Side-chain swaps in a nanobody against PTS lactose/cellobiose transporter subunit IIA

The target was the PTS lactose/cellobiose transporter subunit IIA from Bacilli.

Target sequence: MEDIEKKQQIAMQIILNAGDARNFAMQALDQIAEHDFAQAESLLKQAKEKITLAHNAQTDEIQAEAAGETAIYSLLFNHAQDTLMTVISEINLTEKMIKIVSSLVPKN

Starting nanobody, numbered sequentially along the chain: QLQLVESGGGLVQAGGSMRLSCAASRNLDFIEMGWHRQAPGKQRELVAKILGDFIFYADSVKGRFTISRDNTKNTVYLQMNSLKVEDTAVYYCAAYDFFSDEYYWGQGTQVTVSS

Predicted complex (target, then binder):
Amino acid sequence: MEDIEKKQQIAMQIILNAGDARNFAMQALDQIAEHDFAQAESLLKQAKEKITLAHNAQTDEIQAEAAGETAIYSLLFNHAQDTLMTVISEINLTEKMIKIVSSLVPKN
Amino acid sequence: QLQLVESGGGLVQAGGSMRLSCAASRNLDFIEMGWHRQAPGKQRELVAKILGDFIFYADSVKGRFTISRDNTKNTVYLQMNSLKVEDTAVYYCAAYDFFSDEYYWGQGTQVTVSS
Repeated sequence: MEDIEKKQQIAMQIILNAGDARNFAMQALDQIAEHDFAQAESLLKQAKEKITLAHNAQTDEIQAEAAGETAIYSLLFNHAQDTLMTVISEINLTEKMIKIVSSLVPKN
Repeated sequence: QLQLVESGGGLVQAGGSMRLSCAASRNLDFIEMGWHRQAPGKQRELVAKILGDFIFYADSVKGRFTISRDNTKNTVYLQMNSLKVEDTAVYYCAAYDFFSDEYYWGQGTQVTVSS
């Protein structure tokens, strides 16, 4: 019972860090729209830093299960993993958008 | 494409120390680096890994092994102290890019701990 509360606290940590990452990725998209690609890349780096924190928290829980510790099902943890994967996809797409938009902007 | 080259393995007496190095062919930002080992007749197992400030050790090596990285040299180290015969294995450097879900492995370096 205490282990499920711990897993749910980890899930909230994942969700909060993934949310921060999403916010930075959305700000990067805003900068892409303004053609400030350097600032967009800086914001994406910040998004990647936040998603790294979320990934590390998820990895610690997965490795405990692989080491034979009791696995505990949590709907909130499943949601946290889905949120993490979704934000990773948003970051990857935003990174591609920098290349796409920069290639369409006239150059000297 | 990420290439990994391990070095530093060899023969050491029980109780001794050894340091493994893993040089990467490119920048390791946001790459999860780790060491795995495979003893004769056993499955490959995770020994230690590092991503940013987070470090994980397998229970069998806690307090004896230390993982570290030098980002300026794109290199990851495994310092192994108080070595036991049970630590005898081929040690593999591994890199995982969780953004692309891609794994990269070195060729391995033999560590032999004699009694």

All structures and binding outcomes here were computed, and none was checked by experiment.

1. The first variant carried F30Q in CDR1. The starting design could not be placed reliably on the target, so F30 had no known partners. The swap was predicted to be deleterious, and the start remained the working design. The glutamine variant could not be placed either, leaving no contacts to explain the result.

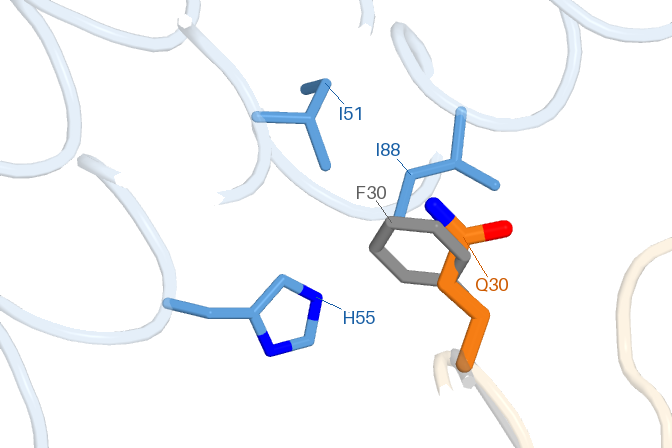
F30Q with the old binder laid onto the new pose, showing the old side chain in gray, the new one in orange and target I51, H55 and I88 in blue. Throughout, dashed lines are the polar contacts of just the one model drawn; only those that persist from model to model count as bonds in the text.

2. In CDR2, L51R put a long, positively charged arginine in place of a leucine whose contacts were likewise unknown. This was expected to reduce affinity, and leucine was kept. The binding mode stayed uncertain, so it was unclear whether size or charge was responsible.

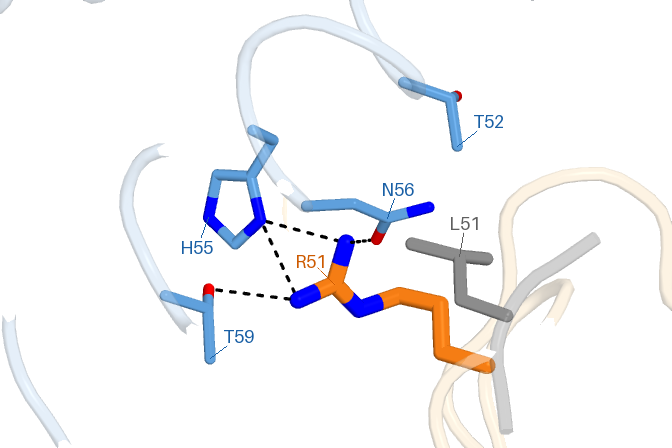
L51R beside target T52, H55, N56 and T59.

3. F99Y added a hydroxyl to a CDR3 phenylalanine that had no assignable contacts in the starting design. The swap was predicted to diminish binding and was set aside. Tyrosine is a close relative of phenylalanine, and without a trustworthy model of either complex the cost of its polar tip went unexplained.

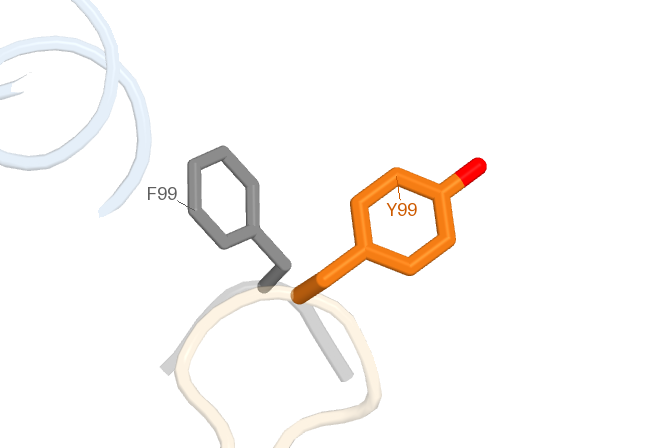
F99Y with the old binder laid onto the new pose and no target residue near enough to draw.

4. D29E lengthened an acidic CDR1 side chain by one methylene group; the partners of D29 were undefined. The modelled interface improved, and this variant became the working design. The nanobody now took up a credible position, with E29 forming a salt bridge to target K45 while lying near the like charge of target E49. The extra reach probably let the carboxylate meet the lysine, an attraction that seemed to outweigh the nearby repulsion.

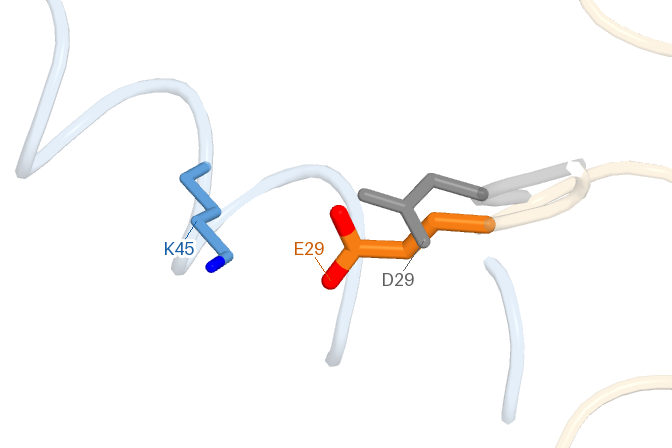
D29E with target K45.

5. F30S placed a small, polar serine in CDR1, where the F30 ring of the working design rested against target K45, K48 and E49. Predicted binding diminished sharply, so F30 stayed. The variant no longer had a dependable placement. Lysine and glutamate have hydrocarbon stems beneath their charged tips, and serine was probably unable to cover these as a broad ring could.

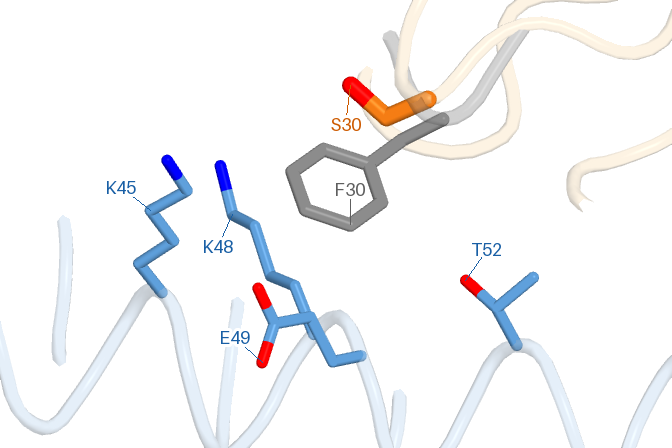
F30S overlaid on the earlier pose, among target K45, K48, E49 and T52.

6. F30D exchanged the same ring, lying along target K45, K48 and E49, for aspartate. The swap was predicted to be strongly deleterious and was not kept. No reliable binding mode emerged. An acid might have seemed a good partner for the target's lysines, but any attraction apparently failed to make up for the lost nonpolar surface.

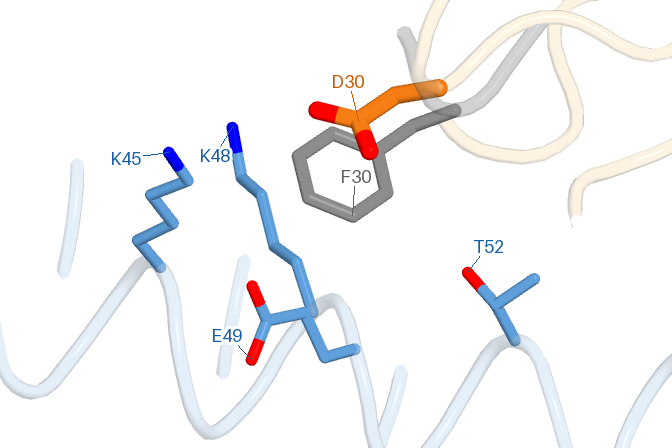
F30D overlaid on the earlier pose, with target K45, K48, E49 and T52.

7. F99I introduced a branched aliphatic side chain into CDR3. In the working design, F99 packed against target K48, I51 and I91 and made a backbone hydrogen bond to target N92. The modelled interface deteriorated greatly, and F99 was retained. The variant's position was too uncertain for contacts to be read. Hydrophobicity alone seemed insufficient here, perhaps because isoleucine lacks the length and flat face of the ring.

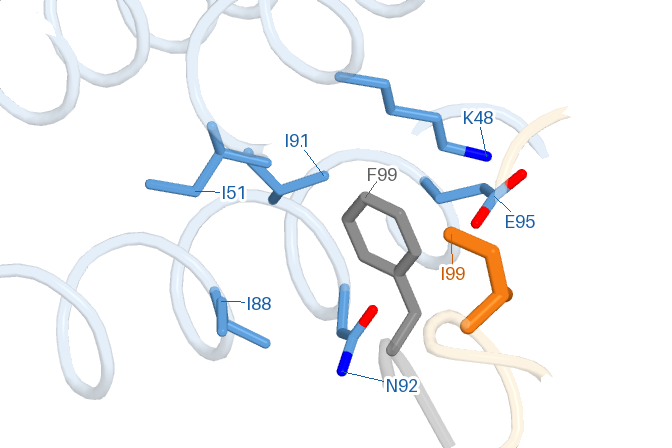
F99I overlaid on the earlier pose, near target K48, I51, I88, I91, N92 and E95.

8. L51G removed a CDR2 side chain that leaned on target T52 and N56, at a residue that also had a backbone hydrogen bond to N56. This was expected to reduce affinity substantially, and the working design was unchanged. The complex lost its well-defined arrangement. Glycine can still make backbone hydrogen bonds, so missing packing or a looser loop was the likelier cause. Together with the arginine result, this suggested a preference for a medium-sized nonpolar residue.

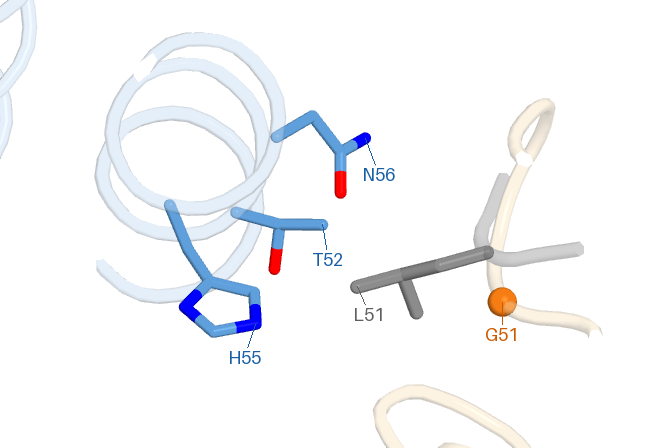
L51G next to target T52, H55 and N56.

9. E29Y put an aromatic residue in place of the CDR1 glutamate that paired with target K45 and sat close to target E49. The prediction was severely deleterious, so E29 was carried on. The tyrosine variant could not be positioned with confidence. It removed the possible repulsion, but also the charge needed for the salt bridge. Since aspartate had also fared worse than glutamate, the position appeared to need both negative charge and enough length.

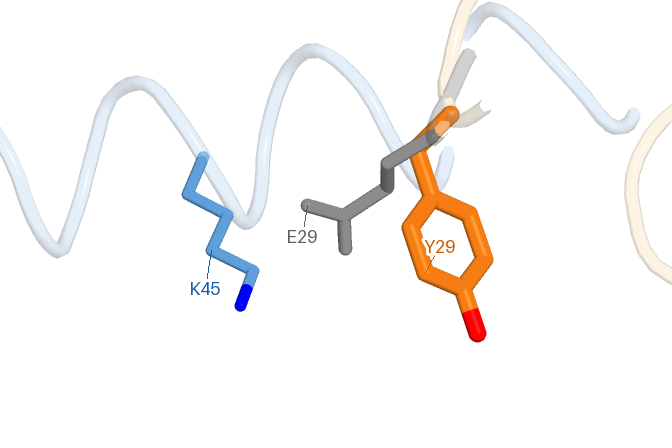
E29Y overlaid on the earlier pose, with target K45.

10. F30K brought a positive charge to the CDR1 site where phenylalanine contacted target K45, K48 and E49. A large reduction in affinity was expected, and the swap was dropped. No firm contacts could be assigned. Lysine could in principle have paired with target E49 or been repelled by the target's lysines, but neutral and acidic replacements had also done poorly, making loss of the ring the simpler explanation.

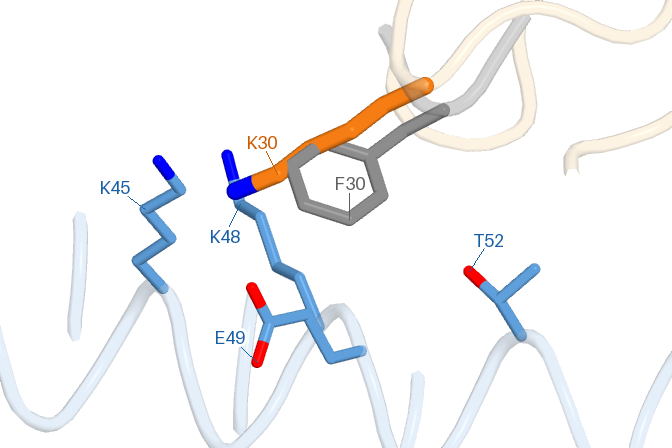
F30K overlaid on the earlier pose, beside target K45, K48, E49 and T52.

11. F54K brought a positive charge to a CDR2 site where phenylalanine contacted target N56. The swap was predicted to boost binding and joined E29 in the working design. K54 still packed against target N56 and added a salt bridge to target D60. Lysine probably suited the site because its stem could take over the packing while its amino group reached the acid.

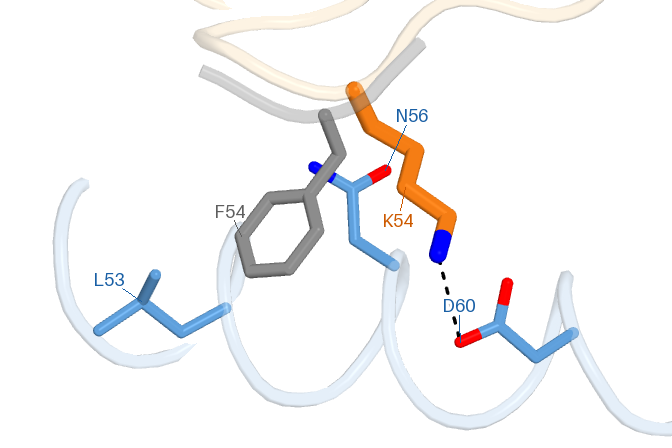
F54K with target L53, N56 and D60.

12. F56D replaced another CDR2 ring, which lay against target Q63, with aspartate. This was expected to enhance affinity, and the working design took it on alongside E29 and K54. The new residue's own contacts did not explain the gain: binder D56 lost the packing on target Q63 and sat near the like charge of target D60. However, binder K54 now also touched target T59, so removing the bulky ring may have let the loop settle more favorably.

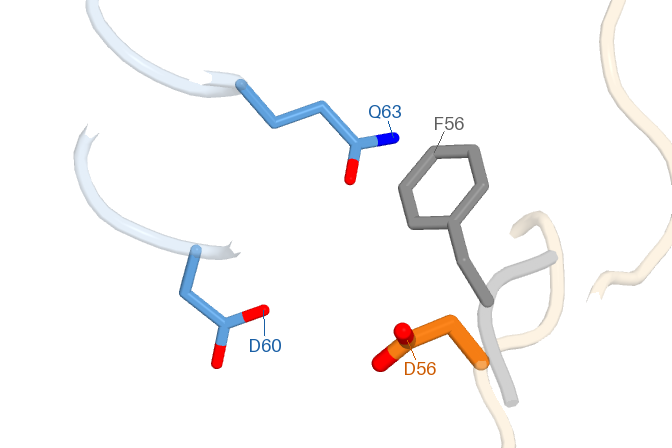
F56D near target D60 and Q63.

13. F98M substituted flexible methionine for a CDR3 phenylalanine nestled against target I51, T52, H55 and I88. The swap was predicted to be roughly neutral, and the working design kept F98. M98 held on to only target H55 and I88, but binder L51 gained contact with target H55, and binder F99 with target I88. These neighbors may have compensated for the packing that methionine gave up.

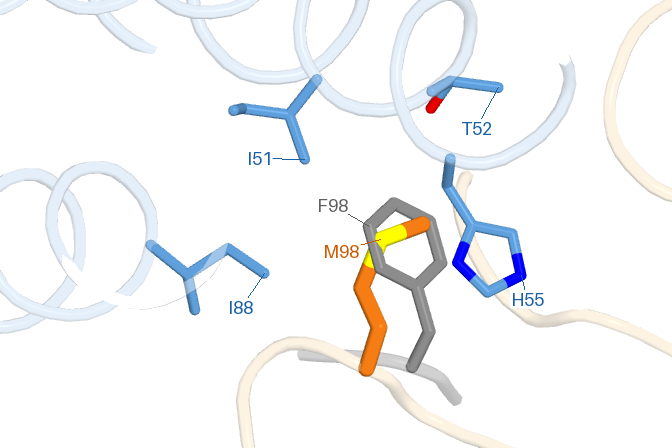
F98M among target I51, T52, H55 and I88.

14. F30D was tried again, now with K54 and D56 in the binder and with F30 still resting on target K45, K48 and E49. The modelled interface deteriorated markedly, and the swap was discarded. As before, the aspartate variant had no convincing placement. The gains in CDR2 apparently could not stand in for the ring in CDR1.

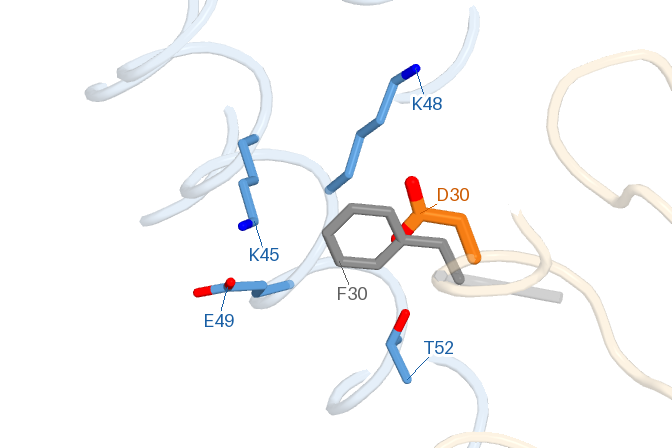
F30D beside target K45, K48, E49 and T52.

15. K49L made a CDR2 position nonpolar, replacing a lysine that only grazed target T59 and Q63. Binding was predicted to diminish, so K49 remained. Binder L49 packed against target Q63, while target H55 gained a hydrogen bond from binder E32 and contact with binder L51. Meanwhile binder F98 lost its contacts with target T52 and I88. The rearrangement may have cost more than it returned, though this was a tentative reading, since F98M had shed some packing with little effect.

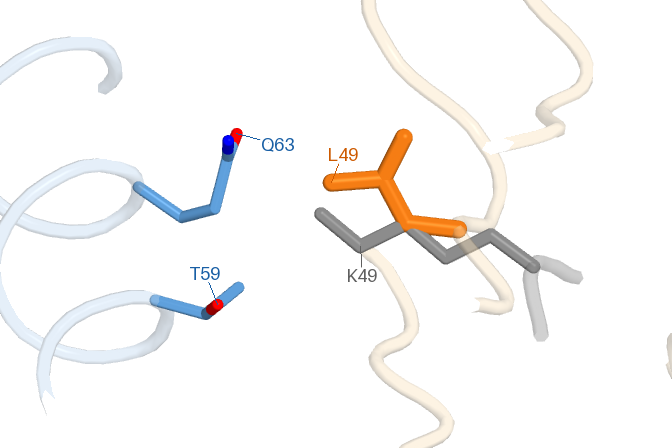
K49L with target T59 and Q63.

16. F99Q put a polar amide in CDR3, where F99 met target K48, I51 and I91 and had its backbone hydrogen bond to target N92. The swap was predicted to be highly deleterious and was not adopted. The model gave no reliable view of Q99 at the interface. Glutamine was probably a poor match for the target's isoleucines. With tyrosine and isoleucine also unfavorable, the site seemed to prefer an aromatic ring with no polar group.

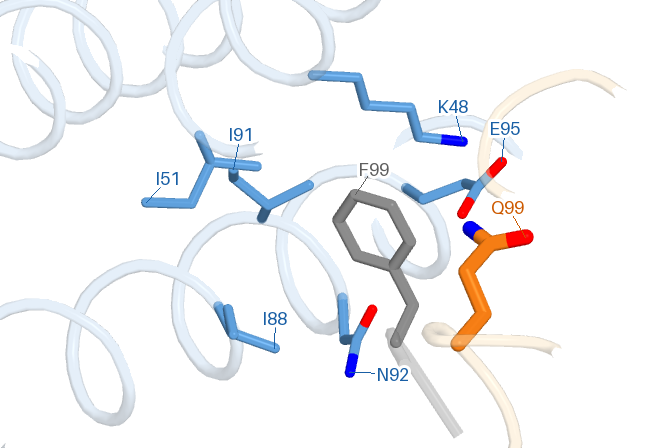
F99Q overlaid on the earlier pose, with target K48, I51, I88, I91, N92 and E95.

17. F30E placed the longer acidic side chain where the CDR1 ring covered target K45, K48 and E49. This was expected to reduce affinity greatly, and the working design stood. The nanobody's position again became uncertain. The extra methylene that had helped at binder position 29 offered no rescue here, consistent with position 30 depending on ring packing more than on charge pairing.

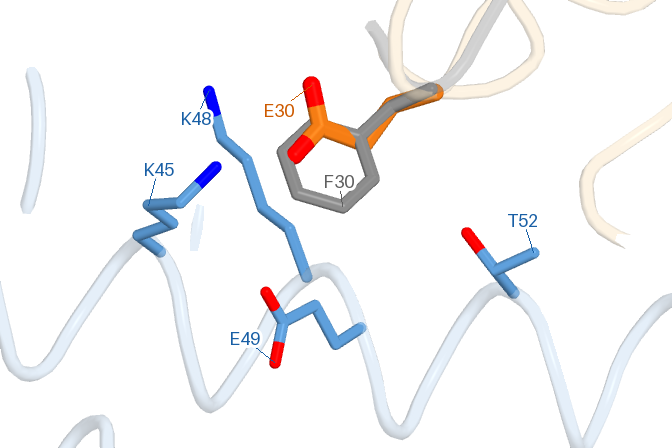
F30E among target K45, K48, E49 and T52.

The best design overall was variant 12, which carried D29E, F54K and F56D. It was predicted to bind far better than the start, and its interface was modelled with moderate confidence.

Final sequence: QLQLVESGGGLVQAGGSMRLSCAASRNLEFIEMGWHRQAPGKQRELVAKILGDKIDYADSVKGRFTISRDNTKNTVYLQMNSLKVEDTAVYYCAAYDFFSDEYYWGQGTQVTVSS

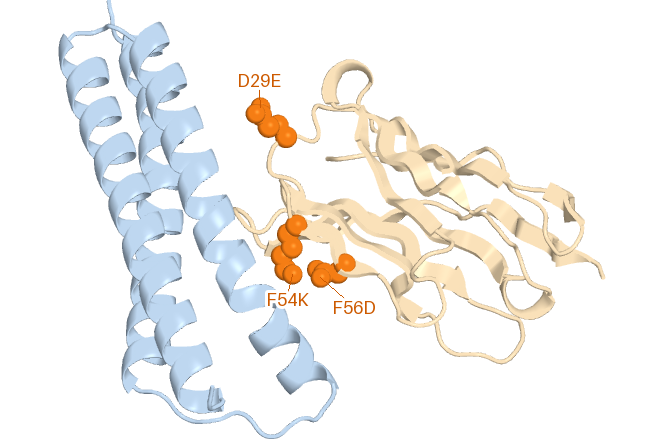
The whole final complex, with the target in pale blue, the binder in pale orange and the side chains changed by D29E, F54K and F56D as orange spheres.

The predictions favored a binder that laid nonpolar side chains on the target's helices and supported them with salt bridges. Binder F30 covered target K45, K48 and E49, and binder F99 met target K48, I51 and I91; phenylalanine outperformed every replacement tried at both positions. Leucine was preferred at binder position 51, against target T52 and N56. Binder position 98, facing target H55 and I88, was more forgiving and took methionine about as well as phenylalanine.

Among charged residues, the predictions favored glutamate at binder position 29 to reach target K45, and lysine at 54 to reach target D60. They also preferred aspartate to phenylalanine at binder position 56 and lysine to leucine at 49, for less certain reasons. The binder swaps to avoid were polar or charged residues at 30, however charged the facing surface looked; tyrosine, isoleucine or glutamine at 99; glycine or arginine at 51; and a shorter acid or tyrosine at 29.